Scientist: The target is a type II toxin-antitoxin system RelE/ParE family toxin from Pseudomonadota.

Target sequence: MALQARVAARAANQVRKASEWWSVNRPSAANAIATDFGEAVSLLVEQPGIGAKYEGSRTVGVRRLFLSRVGYFIYYKAEDGFLHVLAFWHASRDHQPPL

Starting nanobody, numbered sequentially along its chain: EVQLVESGGGLVQPGGSLRLSCAASGRTSIIKISAWYRQAPGKGRELVAGIISGGTTAYADSVKGRFTISRDNAKNTLYLQMNSLRPEDTAVYYCVAREKPSLDPLWTYVRVIGYWGQGTLVTVSS

In silico complex, binder last:
């Protein structure tokens, strides 16, 4: 049924850095990164197919979900009962994450 | 405890529309209603649509462009507008609420426990 979430160290650092930036620069919505990421992962562990297929990586089976309020993609892969969060990446960056 | 009540189901002809509602009662301060699931006879439950606090929505491919999820945060009520209904949309529809997360992006979201409504039957038949 629900997958077990595992966040790669690089992705966790990206979420933490984004969250720290938001707490300083968007104080009226200081928790937006943490809230939207956590709620999105809660959906993804139940149904990993809701994100779009992502074919810009050598890694097979990668999907991404756009978080519209904060402007970030969650890059992830479902495999062997786990939801692997691979990257947390702002949509406006010039390049996509190295996966 | 928390109770979720779906309403708005019924019998409708193909091409018709229905609007489902889901309201929470009880200890609602610890939950957020976030998703619609459905279960057709003899099949497992499937996610139809989800919405998160930041407004991001996601839809099953089978319903994209026909269904719209929305949320009234003031009323703690979740809606599903279903247009262009097809016989294959026939199912019991459930709303789901989840406990509000206390985010730690390392390993803490291993499994999410949700609260489910009793369901509302939607039948699409000519």
């Amino acid at each position: 049924m629900a997958l077990q979430a595992r966040v790669a160290a690089r992705a966790a650092n990206q979420v933490r850095k984004a969250s720290e930036w938001w707490s300083v620069n968007r104080p009226s919505a200081a928790n937006a990164i943490a809230t939207d990421f956590g709620e999105a992962v809660s959906l993804l562990v139940e149904q990993p197919g809701i994100g779009a297929k992502y074919e810009g990586s050598r890694t097979v089976g990668v999907r991404r979900l756009f978080l519209s309020r904060v402007g970030y993609f969650i890059y992830y892969k479902a495999e062997d009962g786990f939801l692997h969060v691979l990257a947390f990446w702002h949509a406006s960056r010039d390049h996509q994450p190295p996966l | 405890e928390v109770q979720l009540v779906e309403s708005g189901g019924g019998l409708v002809q193909p091409g018709g529309s229905l609007r489902l509602s889901c309201a929470a009662s009880g200890r609602t301060s610890i939950i957020k209603i976030s998703a619609w699931y459905r279960q057709a006879p003899g099949k497992g439950r499937e996610l139809v649509a989800g919405i998160i606090s930041g407004g991001t929505t996601a839809y099953a491919d089978s319903v994209k462009g026909r269904f719209t999820i929305s949320r009234d945060n003031a009323k703690n009520t979740l809606y599903l507008q279903m247009n262009s209904l097809r016989p294959e949309d026939t199912a019991v529809y459930y709303c789901v609420a989840r406990e509000k997360p206390s985010l730690d992006p390392l390993w803490t979201y291993v499994r999410v426990i949700g609260y489910w409504g009793q369901g509302t039957l939607v039948t699409v038949s000519s």

Colleague: The structures and the changes in binding all come from a computational model, and none has been measured.

Scientist: What does I52T, in the binder's CDR2, do?

Colleague: The mutant is far inferior to the start by the score. Binder I52 lies against D36, E39, A40 and L43 on a target helix. With threonine there is no reliably modelled pose, so new contacts can't be described. A smaller, more polar side chain probably covers that patch poorly. We keep the starting design.

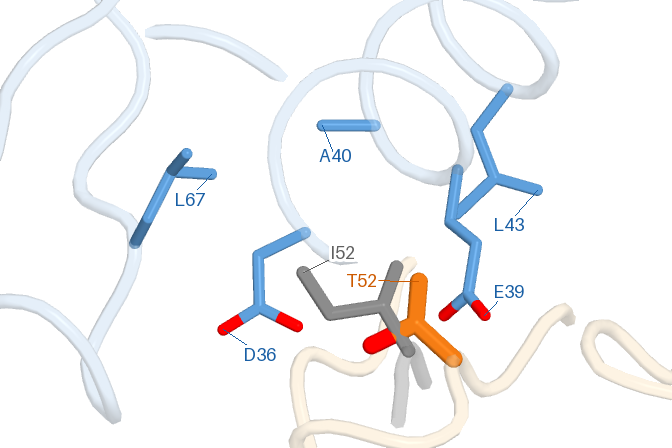
I52T is shown with the old side chain in gray, the new one in orange, and target D36, E39, A40, L43 and L67 in blue. In every panel, a dashed line is a polar contact in that particular model; the text follows the consensus of the predictions, so the two can differ.

Scientist: And I52P, at the same position?

Colleague: It is predicted to destabilize the complex greatly, and again the binder can't be placed with confidence. Proline has less reach than isoleucine and restricts the backbone, either of which could spoil the fit against the target helix. I52 stays.

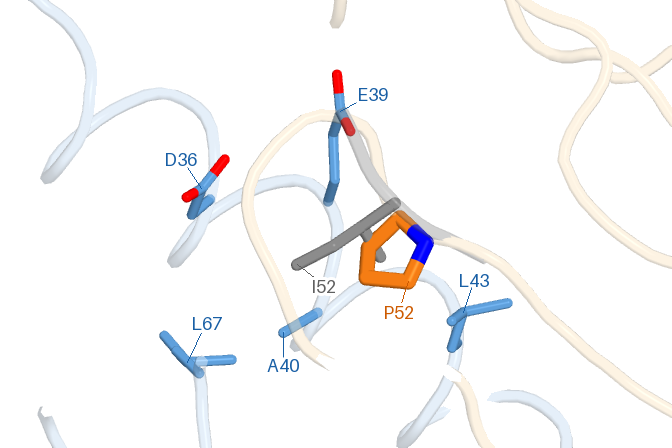
I52P, with the mutant laid onto the earlier design's pose, is shown beside target D36, E39, A40, L43 and L67.

Scientist: How does A35D in CDR1 fare?

Colleague: The predicted effect is neutral. Binder A35 has no consistent contact with the target, and aspartate only grazes target L43. A leucine offers the new charge nothing to pair with, which may be why nothing is gained. Alanine is retained.

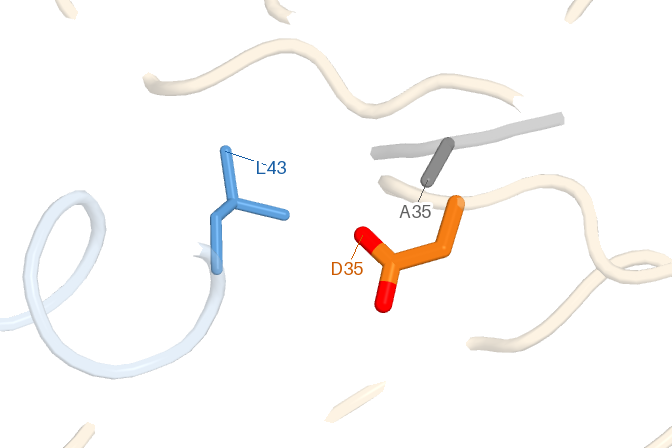
A35D is shown near target L43.

Scientist: What about V110Y, in CDR3?

Colleague: It is about level with the start by the score. Valine rests against target Q4, whereas tyrosine rests against the neighbouring A5. The larger side chain seems simply to trade contacts, and the mutation isn't carried forward.

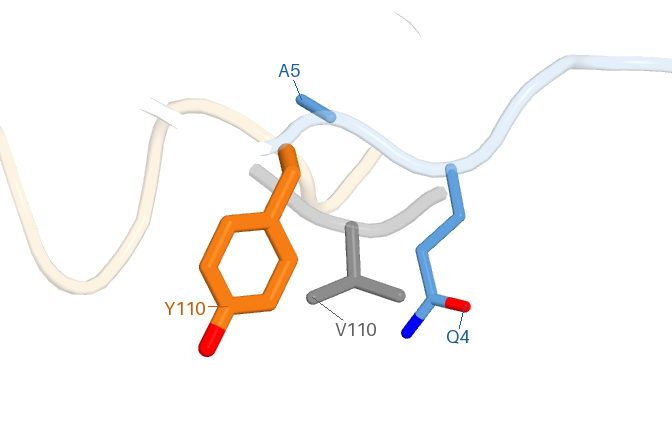
V110Y is shown with target Q4 and A5.

Scientist: What happens with W107Y in that loop?

Colleague: It is expected neither to help nor to hurt. In this design the tryptophan only skims target A5 and V7, while tyrosine settles against V7 and A12. Either aromatic ring appears acceptable beside these nonpolar residues. The start remains the running best.

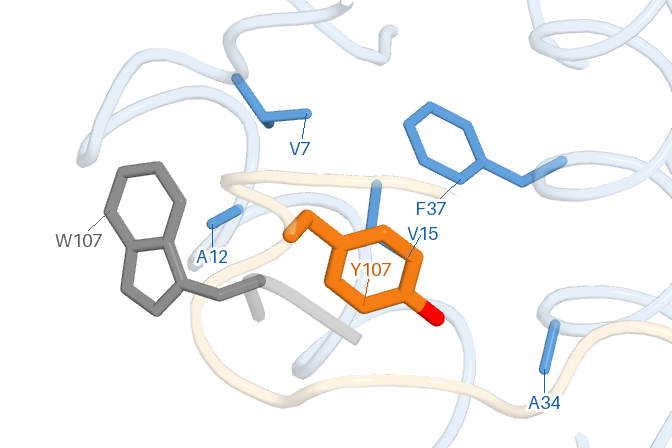
W107Y, with the old binder laid onto the new pose, is shown among target V7, A12, V15, A34 and F37.

Scientist: And L103F, also in CDR3?

Colleague: The modelled interface improves. Leucine contacts target A34 and F37, and phenylalanine contacts F37 and V41, so the broad ring plausibly suits this hydrophobic side of the helix. Elsewhere, binder framework residue L47 gains packing against target L43 and a backbone hydrogen bond to Q47, which may contribute. The L103F mutant becomes the running best.

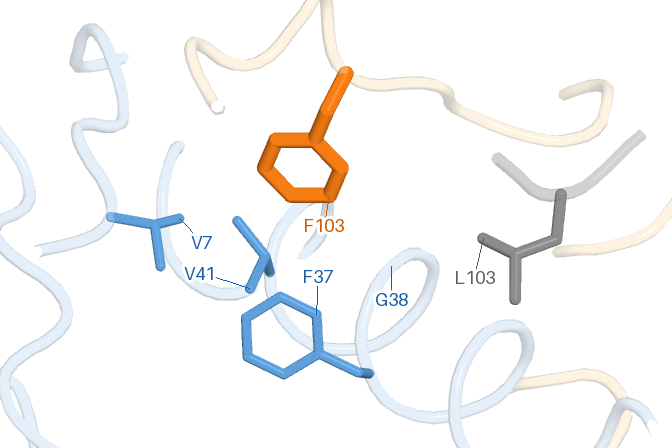
L103F, with the old binder laid onto the new pose, is shown with target V7, F37, G38 and V41.

Scientist: With F103 in place, what does W107V do?

Colleague: It is expected to hurt. In the running best, binder W107 now spreads across target V7, A12, V15 and F37. Valine holds none of these steadily, probably because it is too short to reach. Binder F103 picks up target V15, but binder L47 loses its backbone hydrogen bond to Q47. We keep the tryptophan.

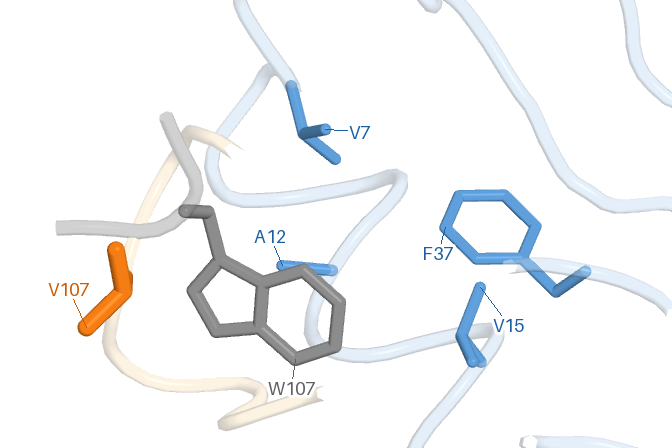
W107V is shown with target V7, A12, V15 and F37.

Scientist: How about I33L in CDR1?

Colleague: The score hardly distinguishes it from the running best. Isoleucine touches target E39 and L43, while leucine makes no lasting contact. Meanwhile a hydrogen bond appears between the backbones of binder T108 and target V7, perhaps offsetting the loss. The mutation isn't adopted.

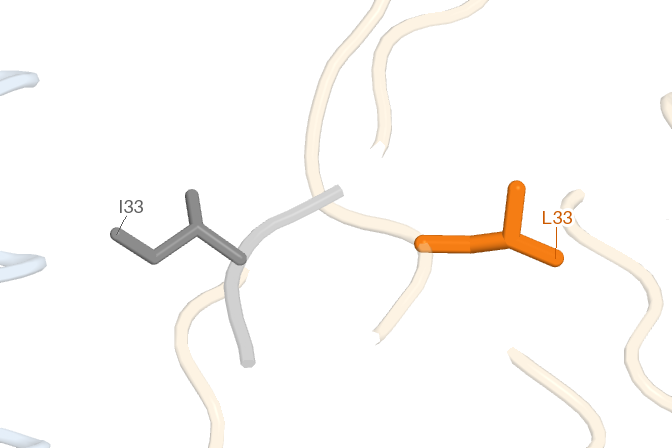
I33L is shown with the old binder laid onto the new pose and no target residue close enough to draw.

Scientist: What is the effect of V112P in CDR3?

Colleague: The predicted effect is positive. Neither valine nor proline has a steady contact with the target, so direct packing doesn't explain it. Binder Y109 does gain contact with target V41, and one possibility is that proline's restricted backbone helps position the loop. The running best is now L103F/V112P.

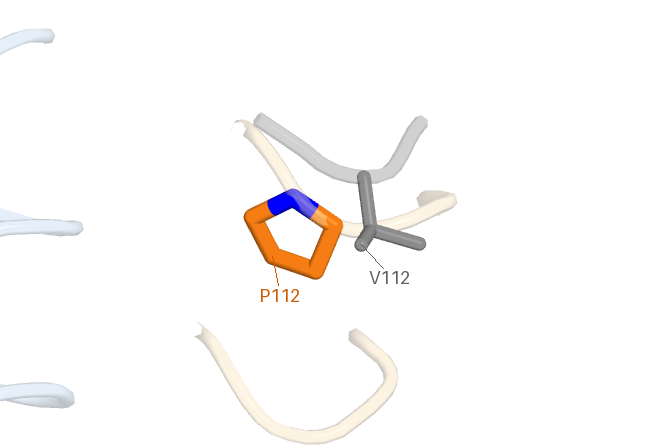
V112P is shown with no target residue near enough to draw.

Scientist: Back in CDR2, what about A58I?

Colleague: The modelled interface deteriorates. Alanine sits against target I50, and isoleucine reaches L43 and L65 as well. However, binder I52 loses its contact with L43, and binder Y37 loses its hydrogen bond to target E46. The extra bulk seems to gain local contacts at the expense of others, so alanine stays.

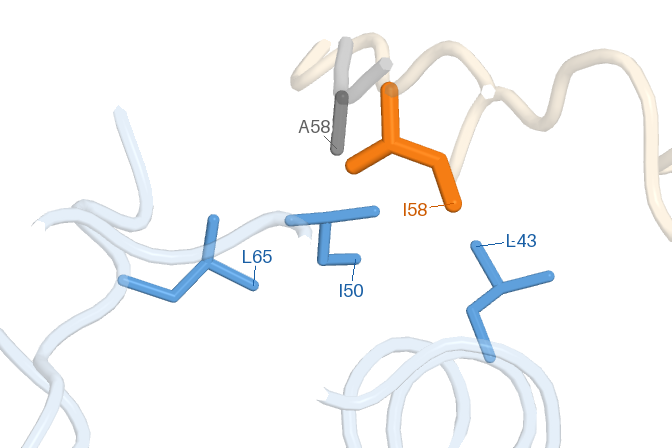
A58I is shown with target L43, I50 and L65.

Scientist: How does R98F in CDR3 compare?

Colleague: It is superior by the score. In the running best, arginine only brushes target E46, and phenylalanine has no persistent target contact, so the contacts leave the gain unexplained. It might reflect packing within the binder. The mutation is carried forward, giving R98F/L103F/V112P.

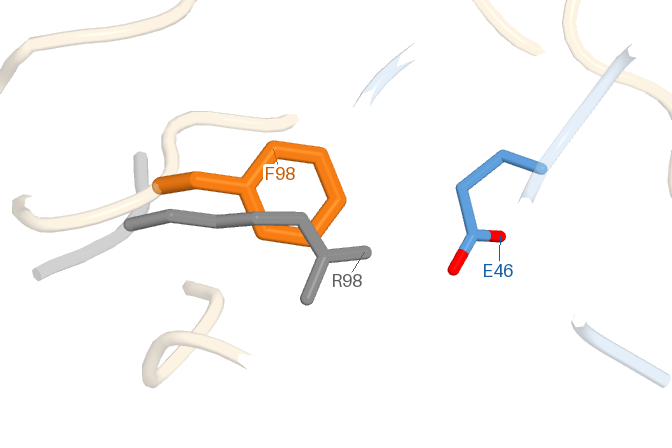
R98F is shown near target E46.

Scientist: What does G54I do in CDR2?

Colleague: It is predicted to destabilize the complex. Glycine lies lightly against target D36, E39 and R69. Isoleucine meets L67 instead, and the binder shifts on the target. Binder T56 and A58 gain contacts, but binder I33 loses target L43, I52 loses target D36, and L47 loses its backbone hydrogen bond to Q47. There may be too little room for a branched side chain in the earlier pose. Glycine is kept.

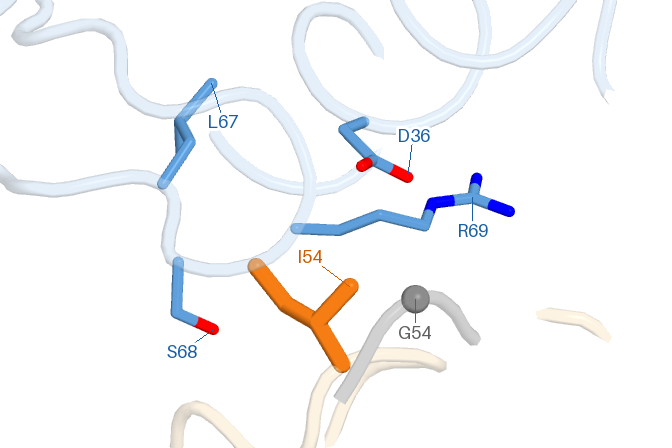
G54I is shown with target D36, L67, S68 and R69.

Scientist: And Y109L in CDR3?

Colleague: Little change is predicted. Tyrosine covers target A5, V41, S42 and V45 and forms a hydrogen bond with S42. Leucine retains only V45, while binder P101 comes into contact with S42. That may compensate, though the contacts don't fully explain the tolerance. Y109 stays.

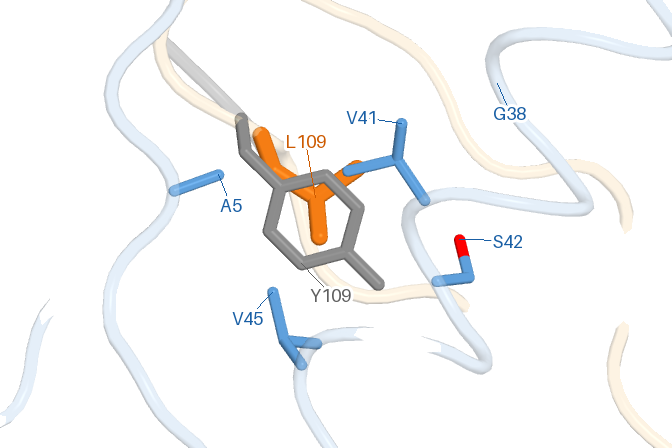
Y109L is shown with target A5, G38, V41, S42 and V45.

Scientist: Further along the loop, what about I113K?

Colleague: The modelled interface is essentially unchanged. Neither isoleucine nor lysine engages the target consistently, which probably explains why adding a charge here matters so little. The running best is unaltered.

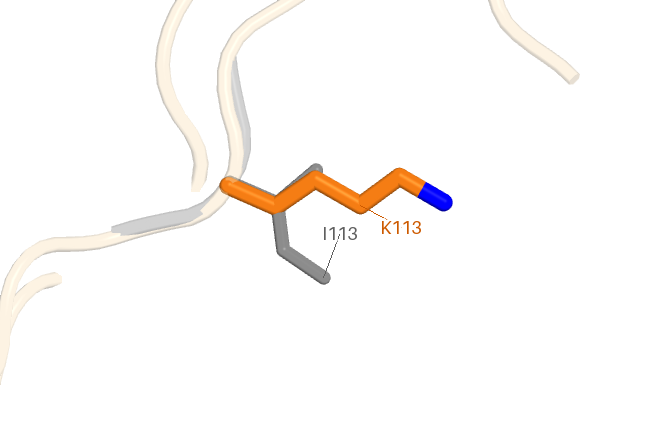
I113K is shown with no target residue within drawing distance.

Scientist: What comes of T56W in CDR2?

Colleague: The predicted effect is strongly negative. Threonine lies against target L67 and makes hydrogen bonds to both the backbone and side chain of S68. Tryptophan gives those up for packing against L43 and L65, while binder P101 gains target S42. The likely lesson is that a large ring can't replace a small, well-placed hydroxyl at this target loop. We keep threonine.

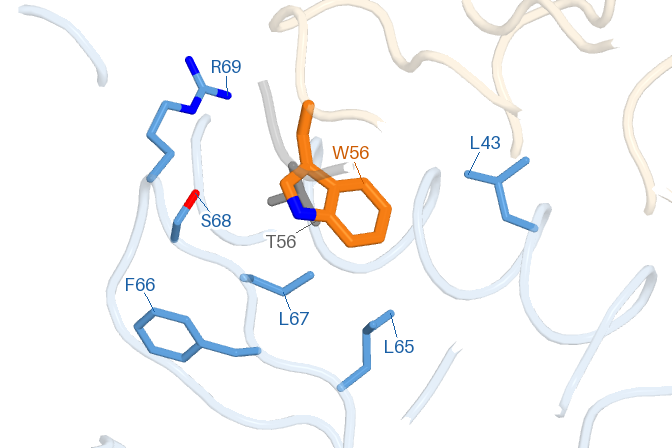
T56W is shown with target L43, L65, F66, L67, S68 and R69.

Scientist: How does Y109M fare in CDR3?

Colleague: It roughly ties with the running best by the score. Methionine keeps contact with target V41, S42 and V45, but lacks tyrosine's contact with A5 and its hydrogen bond to S42. Binder F103 also loses target V7. Together with the leucine mutant, this suggests that a sizeable hydrophobic side chain is enough here. The mutation isn't taken up.

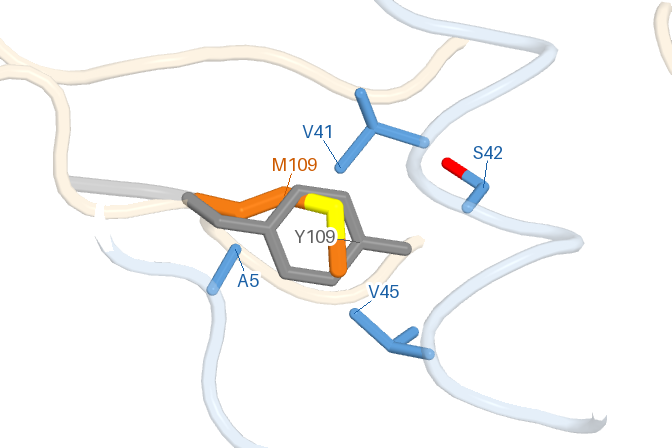
Y109M is shown with target A5, V41, S42 and V45.

Scientist: What about I33K in CDR1?

Colleague: That mutant is inferior by the score. Isoleucine contacts target E39 and L43, whereas lysine keeps only E39, with no salt bridge modelled. Binder G54 gains a backbone hydrogen bond to target D36 and P101 meets target S42, while Y109 loses its hydrogen bond to S42. Leucine at position 33 also gave up L43, in an earlier design and without penalty, so the cost may lie in bringing a charge near nonpolar surface. I33 remains.

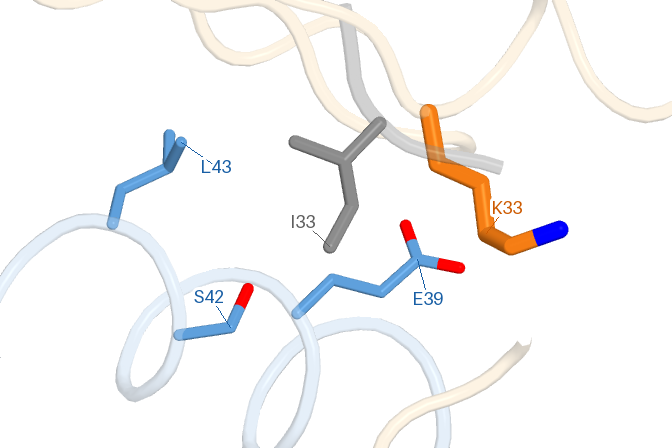
I33K is shown with target E39, S42 and L43.

Scientist: And G54Q in CDR2?

Colleague: This mutation is expected to hurt. Glutamine leans on target R69, where glycine only skims D36, E39 and R69. Nearby, binder T56 loses its contact with L67 and its hydrogen bond to the S68 backbone. Binder Y109 also loses its hydrogen bond to target S42, although P101 gains contact there. Since both a polar and a nonpolar replacement are unfavourable, glycine's small size or backbone freedom is probably what matters. It stays.

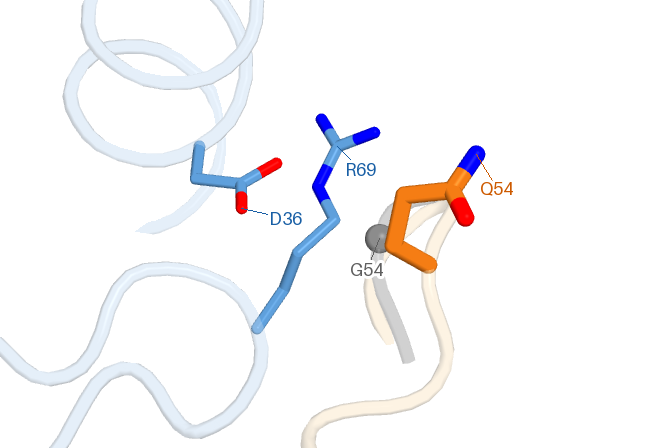
G54Q is shown with target D36 and R69.

Scientist: Which design is the best overall?

Colleague: The R98F/L103F/V112P mutant. It is far superior to the start by the score, and its interface is predicted with confidence.

Its sequence is: EVQLVESGGGLVQPGGSLRLSCAASGRTSIIKISAWYRQAPGKGRELVAGIISGGTTAYADSVKGRFTISRDNAKNTLYLQMNSLRPEDTAVYYCVAFEKPSFDPLWTYVRPIGYWGQGTLVTVSS

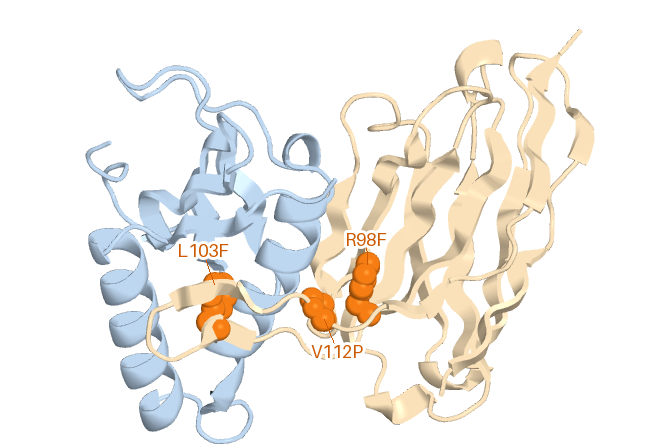
The whole final complex is shown with the target in pale blue, the binder in pale orange, and the side chains of R98F/L103F/V112P as orange spheres.

Scientist: So what does this target want from a binder?

Colleague: The predictions favor a closely fitted CDR2. That means isoleucine at 52 against target D36, E39 and L43, glycine at 54, a small hydrogen-bonding threonine at 56 beside target S68, and alanine at 58 against target I50. In CDR1, they prefer a nonpolar residue to lysine at 33.

In CDR3, they favor aromatic side chains at 103 and 107, covering the hydrophobic surface formed by target V7, A12, V15, F37 and V41. Position 109 accepts tyrosine, leucine or methionine. F98 and P112 are favored too, presumably for indirect reasons, as neither has a steady target contact.

Polar contacts complete the modelled interface: binder S53 with target E39, binder Y37 and R111 with target E46, and binder D61 with target R63. No mutation tests those binder positions, so their importance is uncertain.

Above all, the predictions argue against threonine or proline at 52 and tryptophan at 56. They also disfavor added bulk at 54 or 58 and shortening 107 to valine. Extra contacts at one position tend to be a poor trade when they disturb the packing and hydrogen bonds around it.